Target, a MoaD/ThiS family protein from Bdellovibrio: MKIDIKLFGQAKDYFPTSHFQIMSEKESLTVAEIKMKLISQALQPEKSRALIEDSALATEVRVLQNHEQITSGGVIFVLPPVCGG
Starting binder, an antibody Fv with a heavy chain (HC) and a light chain (LC): VH: QVQLVQSGGEVKKPGASVKVSCKASGYNFLYSIISWVRQAPGQGLEWMGWILPVIGLAKYAQKVQGRVSMTIDTHTSTANMELRSLRSDDTAVYYCAKDGEKKDDGVSDDKMAVWGQGTTVTVSS VL: DVVMTQSPLSLPVTLGQPASISCRSSQSLLLSNGYTYLSWFQQRPGQSPRRLIYKASNRYSGVPDRFSGSGSGTDFTLKISRVEAEDVGVYYCMQDVVLPFTFGGGTKVEIK

Predicted complex (target, then binder):
Amino acid sequence: MKIDIKLFGQAKDYFPTSHFQIMSEKESLTVAEIKMKLISQALQPEKSRALIEDSALATEVRVLQNHEQITSGGVIFVLPPVCGG
Amino acid sequence: QVQLVQSGGEVKKPGASVKVSCKASGYNFLYSIISWVRQAPGQGLEWMGWILPVIGLAKYAQKVQGRVSMTIDTHTSTANMELRSLRSDDTAVYYCAKDGEKKDDGVSDDKMAVWGQGTTVTVSS
Amino acid sequence: DVVMTQSPLSLPVTLGQPASISCRSSQSLLLSNGYTYLSWFQQRPGQSPRRLIYKASNRYSGVPDRFSGSGSGTDFTLKISRVEAEDVGVYYCMQDVVLPFTFGGGTKVEIK
């Protein structure tokens, strides 16, 4: 599946762009798995870990809870604790 | 070009409510956070809160928590701020401001990059 | 809340001379990512605020190079190398490291 990532707030400062795609061959991804992929793509992965782990992930319709999974591609918003939103 | 155009000034009595609108154009409205900031006469700037339009998620400053609602109309690309139970110390110019997009070369400006023209709200008995 | 303290409150300047505005925060604005989350805004008479500086030292697009920001941690300075008539207005620092975002009390720059 293809996931379009959109970063907000301080999360933008950990990546070269605020919009990018992550790819997975899996049929579903958990919130934790998406966060691990985000950390791996950060400019400085270990420095990004705390911020990304503390961030909320959202779809266009709701904020995802930690136990949730996505089963289709789409847009995921990354909302850190101090994101302006 | 990016613009935020706000609704006109209002005069209100204490205890009333006011709704200030902020119409956006020239960018993808859903994906930019909008902050609301006010400025009392002769005073500095006070952040009131923000909203992420795509999901309607808002955060409010504690000082106005419980009296403020920030909402989105996606059809008109308009952010609204309603302040209830008005007091005389709510007299101010109210601004909306949008966060900037990440710039080329990795250095981003992401807080309150573009401002509306302001809306004067006067609360008097 | 993070308290932002500006000085001076009023700054009369002579055209063509340098000006310097100080801002102090009640806690560090430096995060582990190496960025300092301090912004400067300009408000000309009768106008909306305008972003000048972000992340302590970076000029926003369209801001003249006579404006420069410096400092880290808790002590910050906005400098205007040669004041022009259009620089009259009130200048605000702001922190965006924690909610609520907070502004300094402002510094009014006037031509004397």

Residues are numbered sequentially along each chain as shown, not by an antibody scheme. Structures and binding effects alike are computed by a structure prediction model that judges the interface; nothing here is measured.

The site has three parts. One is a greasy patch on the target's strands, including Phe8, Phe77 and Leu79. Another is the helical stretch with Gln10, Lys12, Asp13 and Tyr14, which offers charge and hydrogen-bonding groups. The third is the C-terminal tail, from Pro80 to Gly85. In the starting model, HC Ile33, Trp50 and Leu52 cover the greasy patch and the tail, while HC Tyr31 hydrogen-bonds to Glu60. On the other side, LC Tyr37 hydrogen-bonds to Asp13, LC Lys55 forms a salt bridge with the same Asp13, and LC Phe101 rests against the tail.

Each variant is built from the current lead, the best design so far, and replaces it only if predicted to bind better.

## Variant 1: HC S35T and LC V97D

Could HC S35T together with LC V97D weaken the interaction with the target? Unlikely; the pair is predicted to strengthen it, and this variant becomes the current lead. HC position 35, in CDR-H1, has no steady target contact as either serine or threonine. In CDR-L3, LC Val97 only grazes target Gln10 and Val82, whereas Asp97 hydrogen-bonds to Gln10 through its backbone. Elsewhere, HC Asp104 gains a hydrogen bond to the backbone of His19, and HC Asp110 loses its contact with Lys12. A polar residue may suit the polar surroundings of Gln10 better than valine, but the two mutations arrive together, so neither can be credited alone.

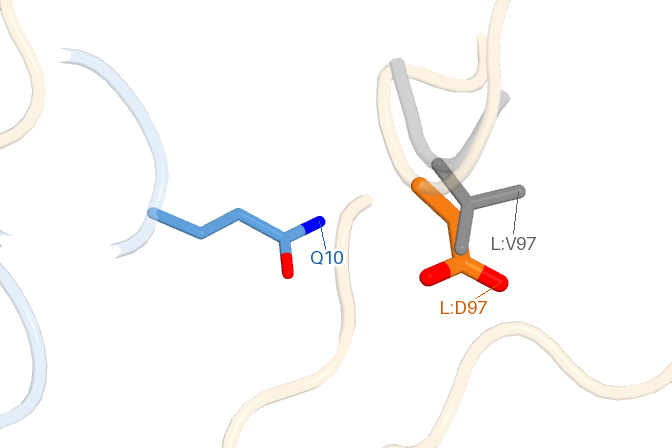
Close-up of LC V97D near target Gln10, with the old side chain in gray, the new one in orange and the target residue in blue. These views use one predicted model apiece and draw its polar contacts as dashes; the text goes by what most predictions agree on, which may be fewer bonds.

## Variant 2: LC Y37D

We are trying to decide which designs to keep, so should the LC Y37D variant bind the target worse than the current lead? Yes, far worse by prediction, and the lead stays as it is. In CDR-L1, Tyr37 lies against target Gln10 and Asp13 and hydrogen-bonds to Asp13. The model cannot place Asp37 with any confidence, so its new contacts cannot be read. A likely reason is charge: the mutation sets a negative residue near the negative Asp13 and gives up an aromatic ring.

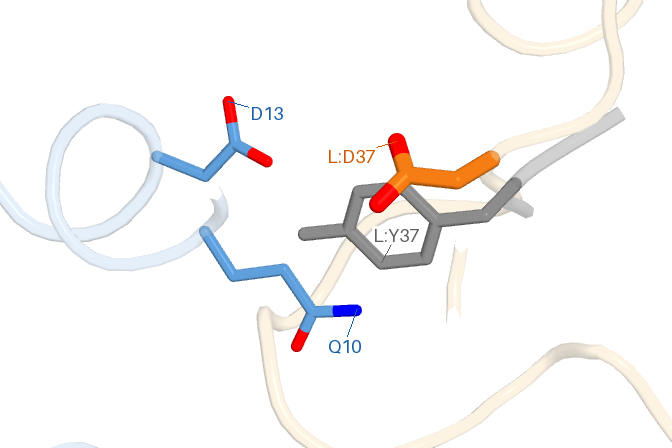
Close-up of LC Y37D, laid onto the earlier design's pose, with target Gln10 and Asp13.

## Variant 3: HC K111G

What verdict would you give HC K111G for binding the target? Favourable: binding is predicted to go up, and this variant takes over as the current lead. Lys111, in CDR-H3, has no steady contact with the target. Gly111 forms a backbone-to-backbone hydrogen bond with Gly85, at the very end of the target's tail. HC Thr35 now hydrogen-bonds to the backbone of Gly84, and LC Asp96 rests on Gly85, while HC Asp104 loses its contacts with His19. Having no side chain, glycine probably lets the loop come close to the tail.

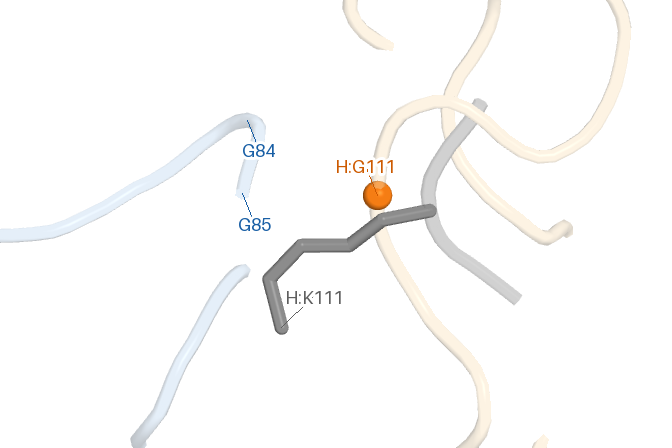
Close-up of HC K111G near target Gly84 and Gly85.

## Variant 4: LC S32N and LC Y35F

Is the combination of LC S32N and LC Y35F likely to be harmful to binding? No, it is likely beneficial, and the variant becomes the current lead. Both positions are in CDR-L1. Ser32 reaches target Lys47 through a backbone hydrogen bond. Asn32 uses its side chain instead, hydrogen-bonding to Tyr14 and to the backbone of Lys47 while lying against both residues. Phe35 keeps the contact with Asp13 that Tyr35 had. Nearby, LC Leu31 now touches Gln10 and Tyr14, but LC Asn33 loses its hydrogen bond to Tyr14. Asparagine's longer polar side chain plausibly helps, though the pair cannot be separated.

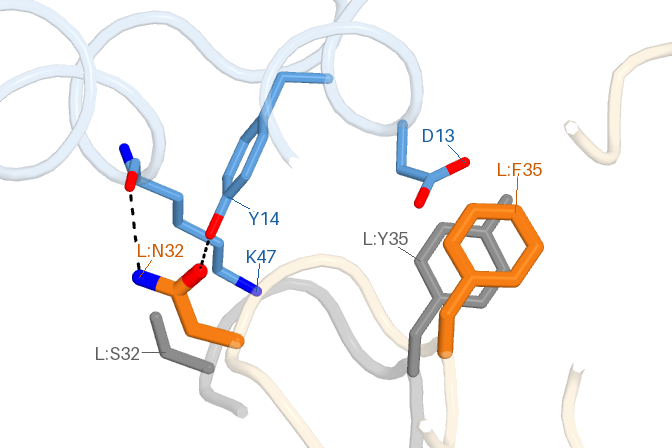
Close-up of LC S32N and LC Y35F near target Asp13, Tyr14 and Lys47.

## Variant 5: LC K55F

Could LC K55F weaken the interaction with the target? Yes, the model expects it to weaken it greatly, so the current lead is kept. Lys55, in CDR-L2, forms a salt bridge with target Asp13. Phe55 carries no charge and cannot replace that link. The whole binder is modelled in a different pose, where Phe55 merely grazes His67. Loss of the opposite-charge pairing is the likeliest reason.

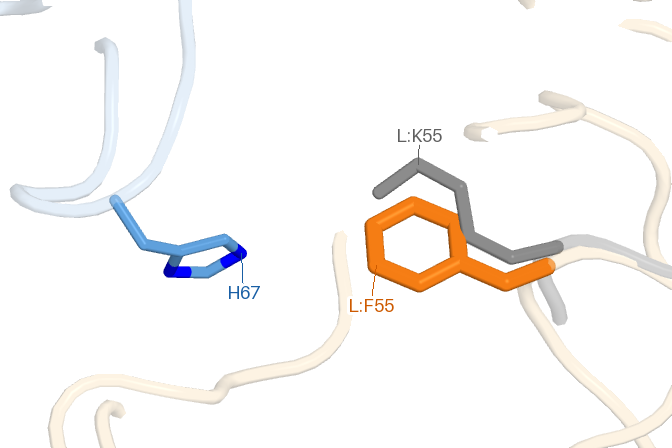
Close-up of LC K55F near target His67, with the old binder laid onto the new pose.

## Variant 6: LC L31N

Still sorting designs to keep, should we expect the LC L31N variant to bind worse than the current lead? No, it is predicted to bind better, and it becomes the new lead. Leu31, in CDR-L1, rests against target Gln10 and Tyr14. Asn31 gives up that greasy contact for a hydrogen bond to Tyr14. Across the interface, HC Trp50 gains a hydrogen bond to the backbone of Pro81, HC Leu57 reaches Leu79, and LC Leu99 settles on Pro81; HC Ser108 leaves Lys12. A polar side chain probably suits this polar neighbourhood better than leucine.

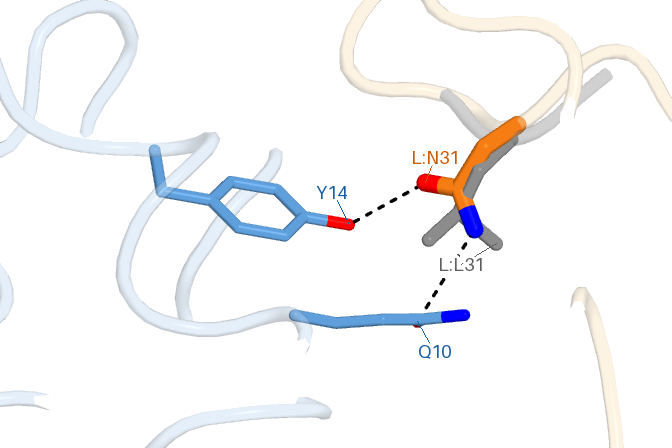
Close-up of LC L31N near target Gln10 and Tyr14.

## Variant 7: HC L57F

What is your verdict on HC L57F for binding the target? Favourable: the prediction is that binding goes up, and the variant becomes the current lead. Leu57, in CDR-H2, lies against target Val63 and Leu79. Phe57 keeps both contacts and adds Ala56. All three target residues are nonpolar, so the larger aromatic side chain probably covers more of this greasy surface.

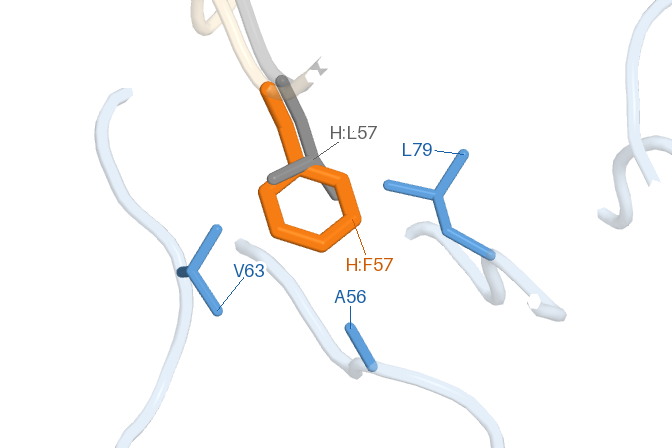
Close-up of HC L57F near target Ala56, Val63 and Leu79.

## Variant 8: LC Y37H

Is LC Y37H likely to be harmful to binding? Yes, it is likely harmful, and the current lead stays. Tyr37 touches target Gln10 and hydrogen-bonds to Asp13; His37 keeps the first contact but loses the hydrogen bond. On the heavy chain, Trp50 shifts from Pro81 to Gly84, and Phe57 loses Ala56. Histidine is still aromatic, so the missing link to Asp13 is the more likely weakness.

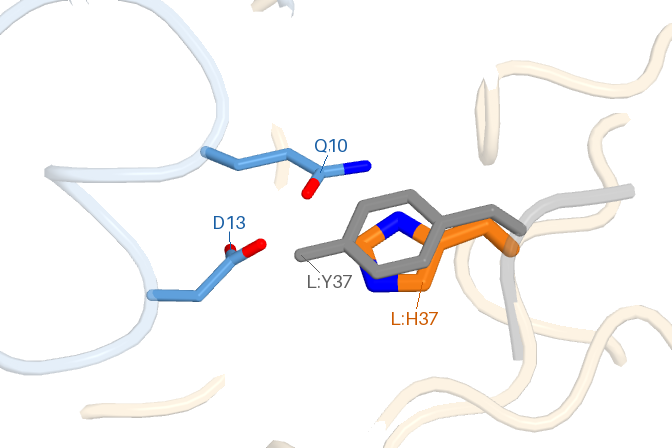
Close-up of LC Y37H near target Gln10 and Asp13.

## Variant 9: HC D99Y and LC N33H

Could HC D99Y with LC N33H weaken the interaction? Yes, by a wide margin according to the model, so the lead is unchanged. In CDR-H3, Asp99 only grazes target Gly84, while LC Asn33, in CDR-L1, lies against Tyr14. Neither new residue can be placed with confidence. Both replacements are bulkier, which may cause crowding, but the contacts do not settle the reason or show which mutation matters.

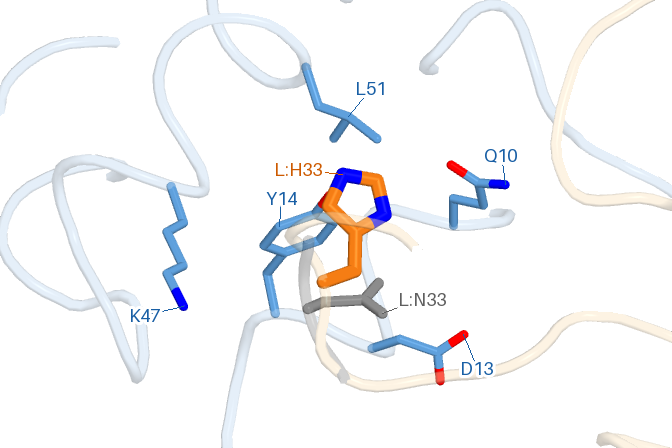
Close-up of LC N33H, laid onto the earlier design's pose, with target Gln10, Asp13, Tyr14, Lys47 and Leu51.

## Variant 10: LC N33S and LC L99Q

Should the variant with LC N33S and LC L99Q bind worse than the current lead? Yes, much worse by prediction, and it is not carried forward. Ser33 still touches target Tyr14 and even adds a hydrogen bond to it. In CDR-L3, Leu99 rests on Pro81 and Val82, whereas Gln99 swaps that for a hydrogen bond to the backbone of Pro81. HC Trp50 loses its contacts with Pro81, and LC Asn31 its hydrogen bond to Tyr14. Placing a polar side chain against a nonpolar part of the tail may be costly, but the blame cannot be divided with certainty.

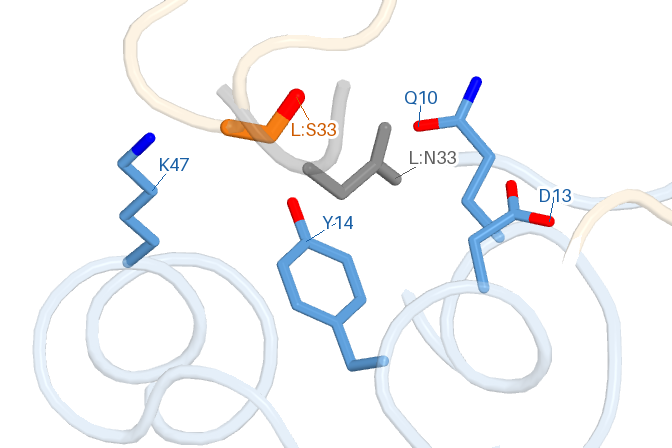
Close-up of LC N33S near target Gln10, Asp13, Tyr14 and Lys47.

## Variant 11: HC G111M

What verdict does HC G111M deserve for binding the target? Unfavourable: binding is predicted to go down, and the lead stays. Gly111 grazes target Gly84 and Gly85, while Met111 lies more fully against both. Yet HC Trp50 no longer rests on Pro81, and LC Asn32 no longer rests on Tyr14, though LC Asn31 gains a hydrogen bond to Gln10. The bulk of methionine probably disturbs a closely fitted region, so more contact at one position need not mean a better interface.

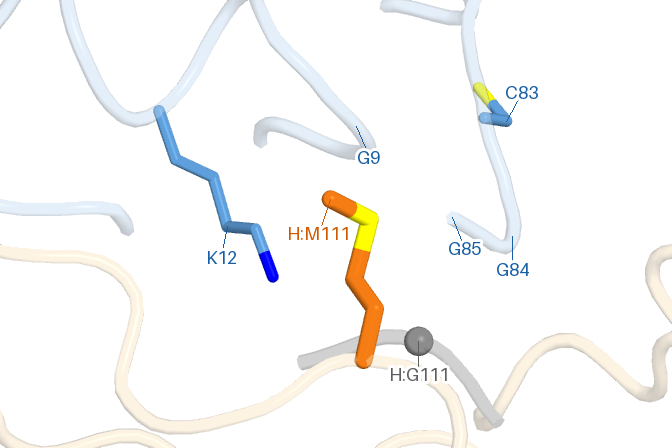
Close-up of HC G111M near target Gly9, Lys12, Cys83, Gly84 and Gly85.

## Variant 12: HC L52I

Is HC L52I likely to be harmful to binding? Yes, likely very harmful, and the current lead remains. Leu52, in CDR-H2, touches target Phe8 and Leu79; Ile52 keeps Phe8 but loses Leu79. HC Thr35 also loses its hydrogen bond to the backbone of Gly84, and HC Trp50 its hydrogen bond to the backbone of Pro81. The two side chains are equally greasy and similar in size, so their different branching is the likely cause.

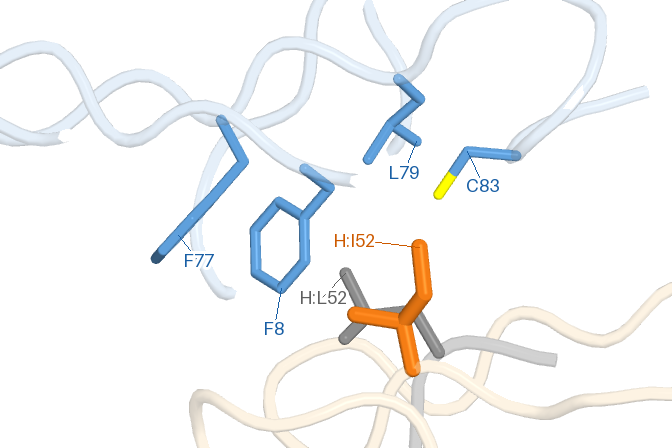
Close-up of HC L52I near target Phe8, Phe77, Leu79 and Cys83.

## Variant 13: HC I55V and LC K55S

Could HC I55V together with LC K55S weaken the interaction? Yes, the predicted loss is large, and the lead is retained. HC Ile55, in CDR-H2, lies against target Glu60 and Val61, while LC Lys55 holds its salt bridge with Asp13. Neither replacement can be placed confidently. Serine cannot supply lysine's positive charge, which is a plausible reason, but the share owed to HC I55V remains unknown.

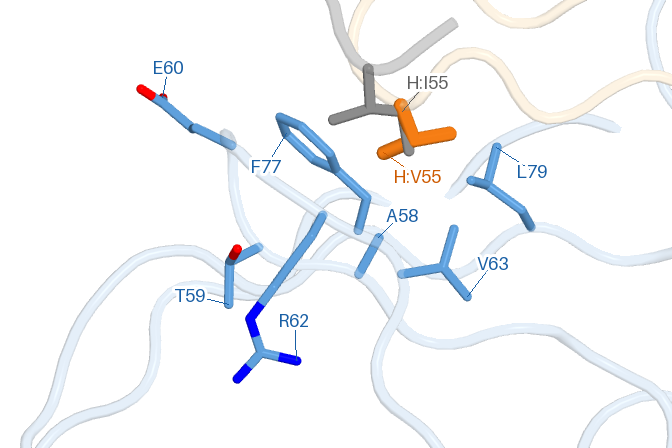
Close-up of HC I55V, laid onto the earlier design's pose, with target Ala58, Thr59, Glu60, Arg62, Val63, Phe77 and Leu79.

## Variant 14: LC Y37R

If we are choosing designs to keep, should LC Y37R bind worse than the current lead? Yes, worse by prediction, so the lead stands. Arg37 still touches target Gln10 and trades the hydrogen bond to Asp13 for a salt bridge. However, HC Trp50 loses Pro81, and HC Ile33 loses Cys83. Arginine offers charge but no aromatic ring, so the salt bridge alone apparently does not replace tyrosine.

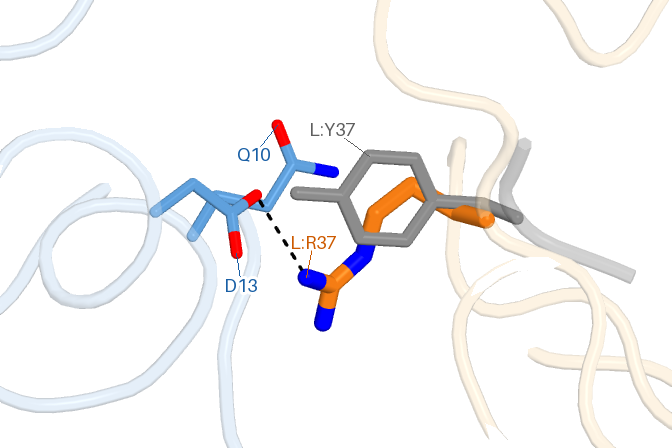
Close-up of LC Y37R near target Gln10 and Asp13.

## Variant 15: LC Y37F

What verdict would you give LC Y37F for binding the target? Unfavourable: binding is predicted to fall sharply, and the lead is unchanged. Phe37 lies against target Gln10 and Asp13 but loses the hydrogen bond to Asp13. HC Trp50 also loses Leu79 and Pro81, despite a new salt bridge between HC Asp99 and Lys12. Phenylalanine differs from tyrosine only in lacking the hydroxyl group, so that group is probably important here.

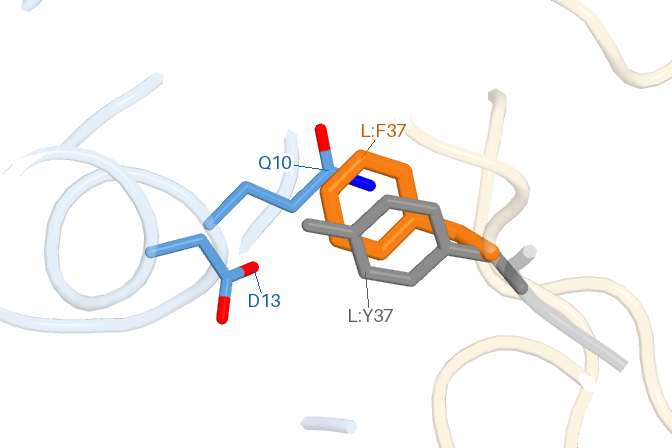
Close-up of LC Y37F near target Gln10 and Asp13.

## The final design

The best design overall is the variant that introduces HC L57F, together with every mutation carried forward before it. It is predicted to bind far better than the starting binder: VH: QVQLVQSGGEVKKPGASVKVSCKASGYNFLYSIITWVRQAPGQGLEWMGWILPVIGFAKYAQKVQGRVSMTIDTHTSTANMELRSLRSDDTAVYYCAKDGEKKDDGVSDDGMAVWGQGTTVTVSS VL: DVVMTQSPLSLPVTLGQPASISCRSSQSLLNNNGFTYLSWFQQRPGQSPRRLIYKASNRYSGVPDRFSGSGSGTDFTLKISRVEAEDVGVYYCMQDDVLPFTFGGGTKVEIK

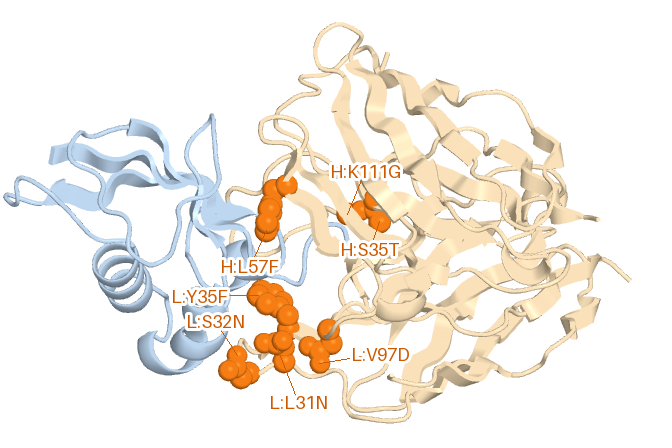
The whole final complex, with the target in pale blue, the binder in pale orange and the side chains that differ from the start as orange spheres.

## What this target wants from a binder

The predictions favor a binder that treats the site's regions differently. Facing Asp13, they favor tyrosine at LC 37, where aspartate, histidine, arginine and phenylalanine all do worse: the best fit combines an aromatic ring with a hydroxyl. They also favor a positive charge at LC 55. Phenylalanine there is strongly disfavored, and serine fails too, though alongside another mutation.

Around Tyr14 and Lys47, small polar side chains look suitable. Asparagine at LC 31 is favored over leucine on its own evidence; asparagine at LC 32 is favored only as part of a pair. LC 33 is less clear, since both of its replacements came with a second mutation.

Over the greasy strands, shape matters as well as character. The predictions favor phenylalanine at HC 57 and leucine, not isoleucine, at HC 52. Near the tail, glycine at HC 111 beats both lysine and methionine, which argues against bulk there. Leucine at LC 99 looks worth keeping against Pro81 and Val82, with the doubt that its only replacement was paired.

Finally, HC Trp50 deserves watching. Several weaker variants lose some of its contact with Pro81, even when the mutation is elsewhere. That pattern does not prove a cause, but it favors judging a mutation by the whole interface, not only by the contacts it makes itself.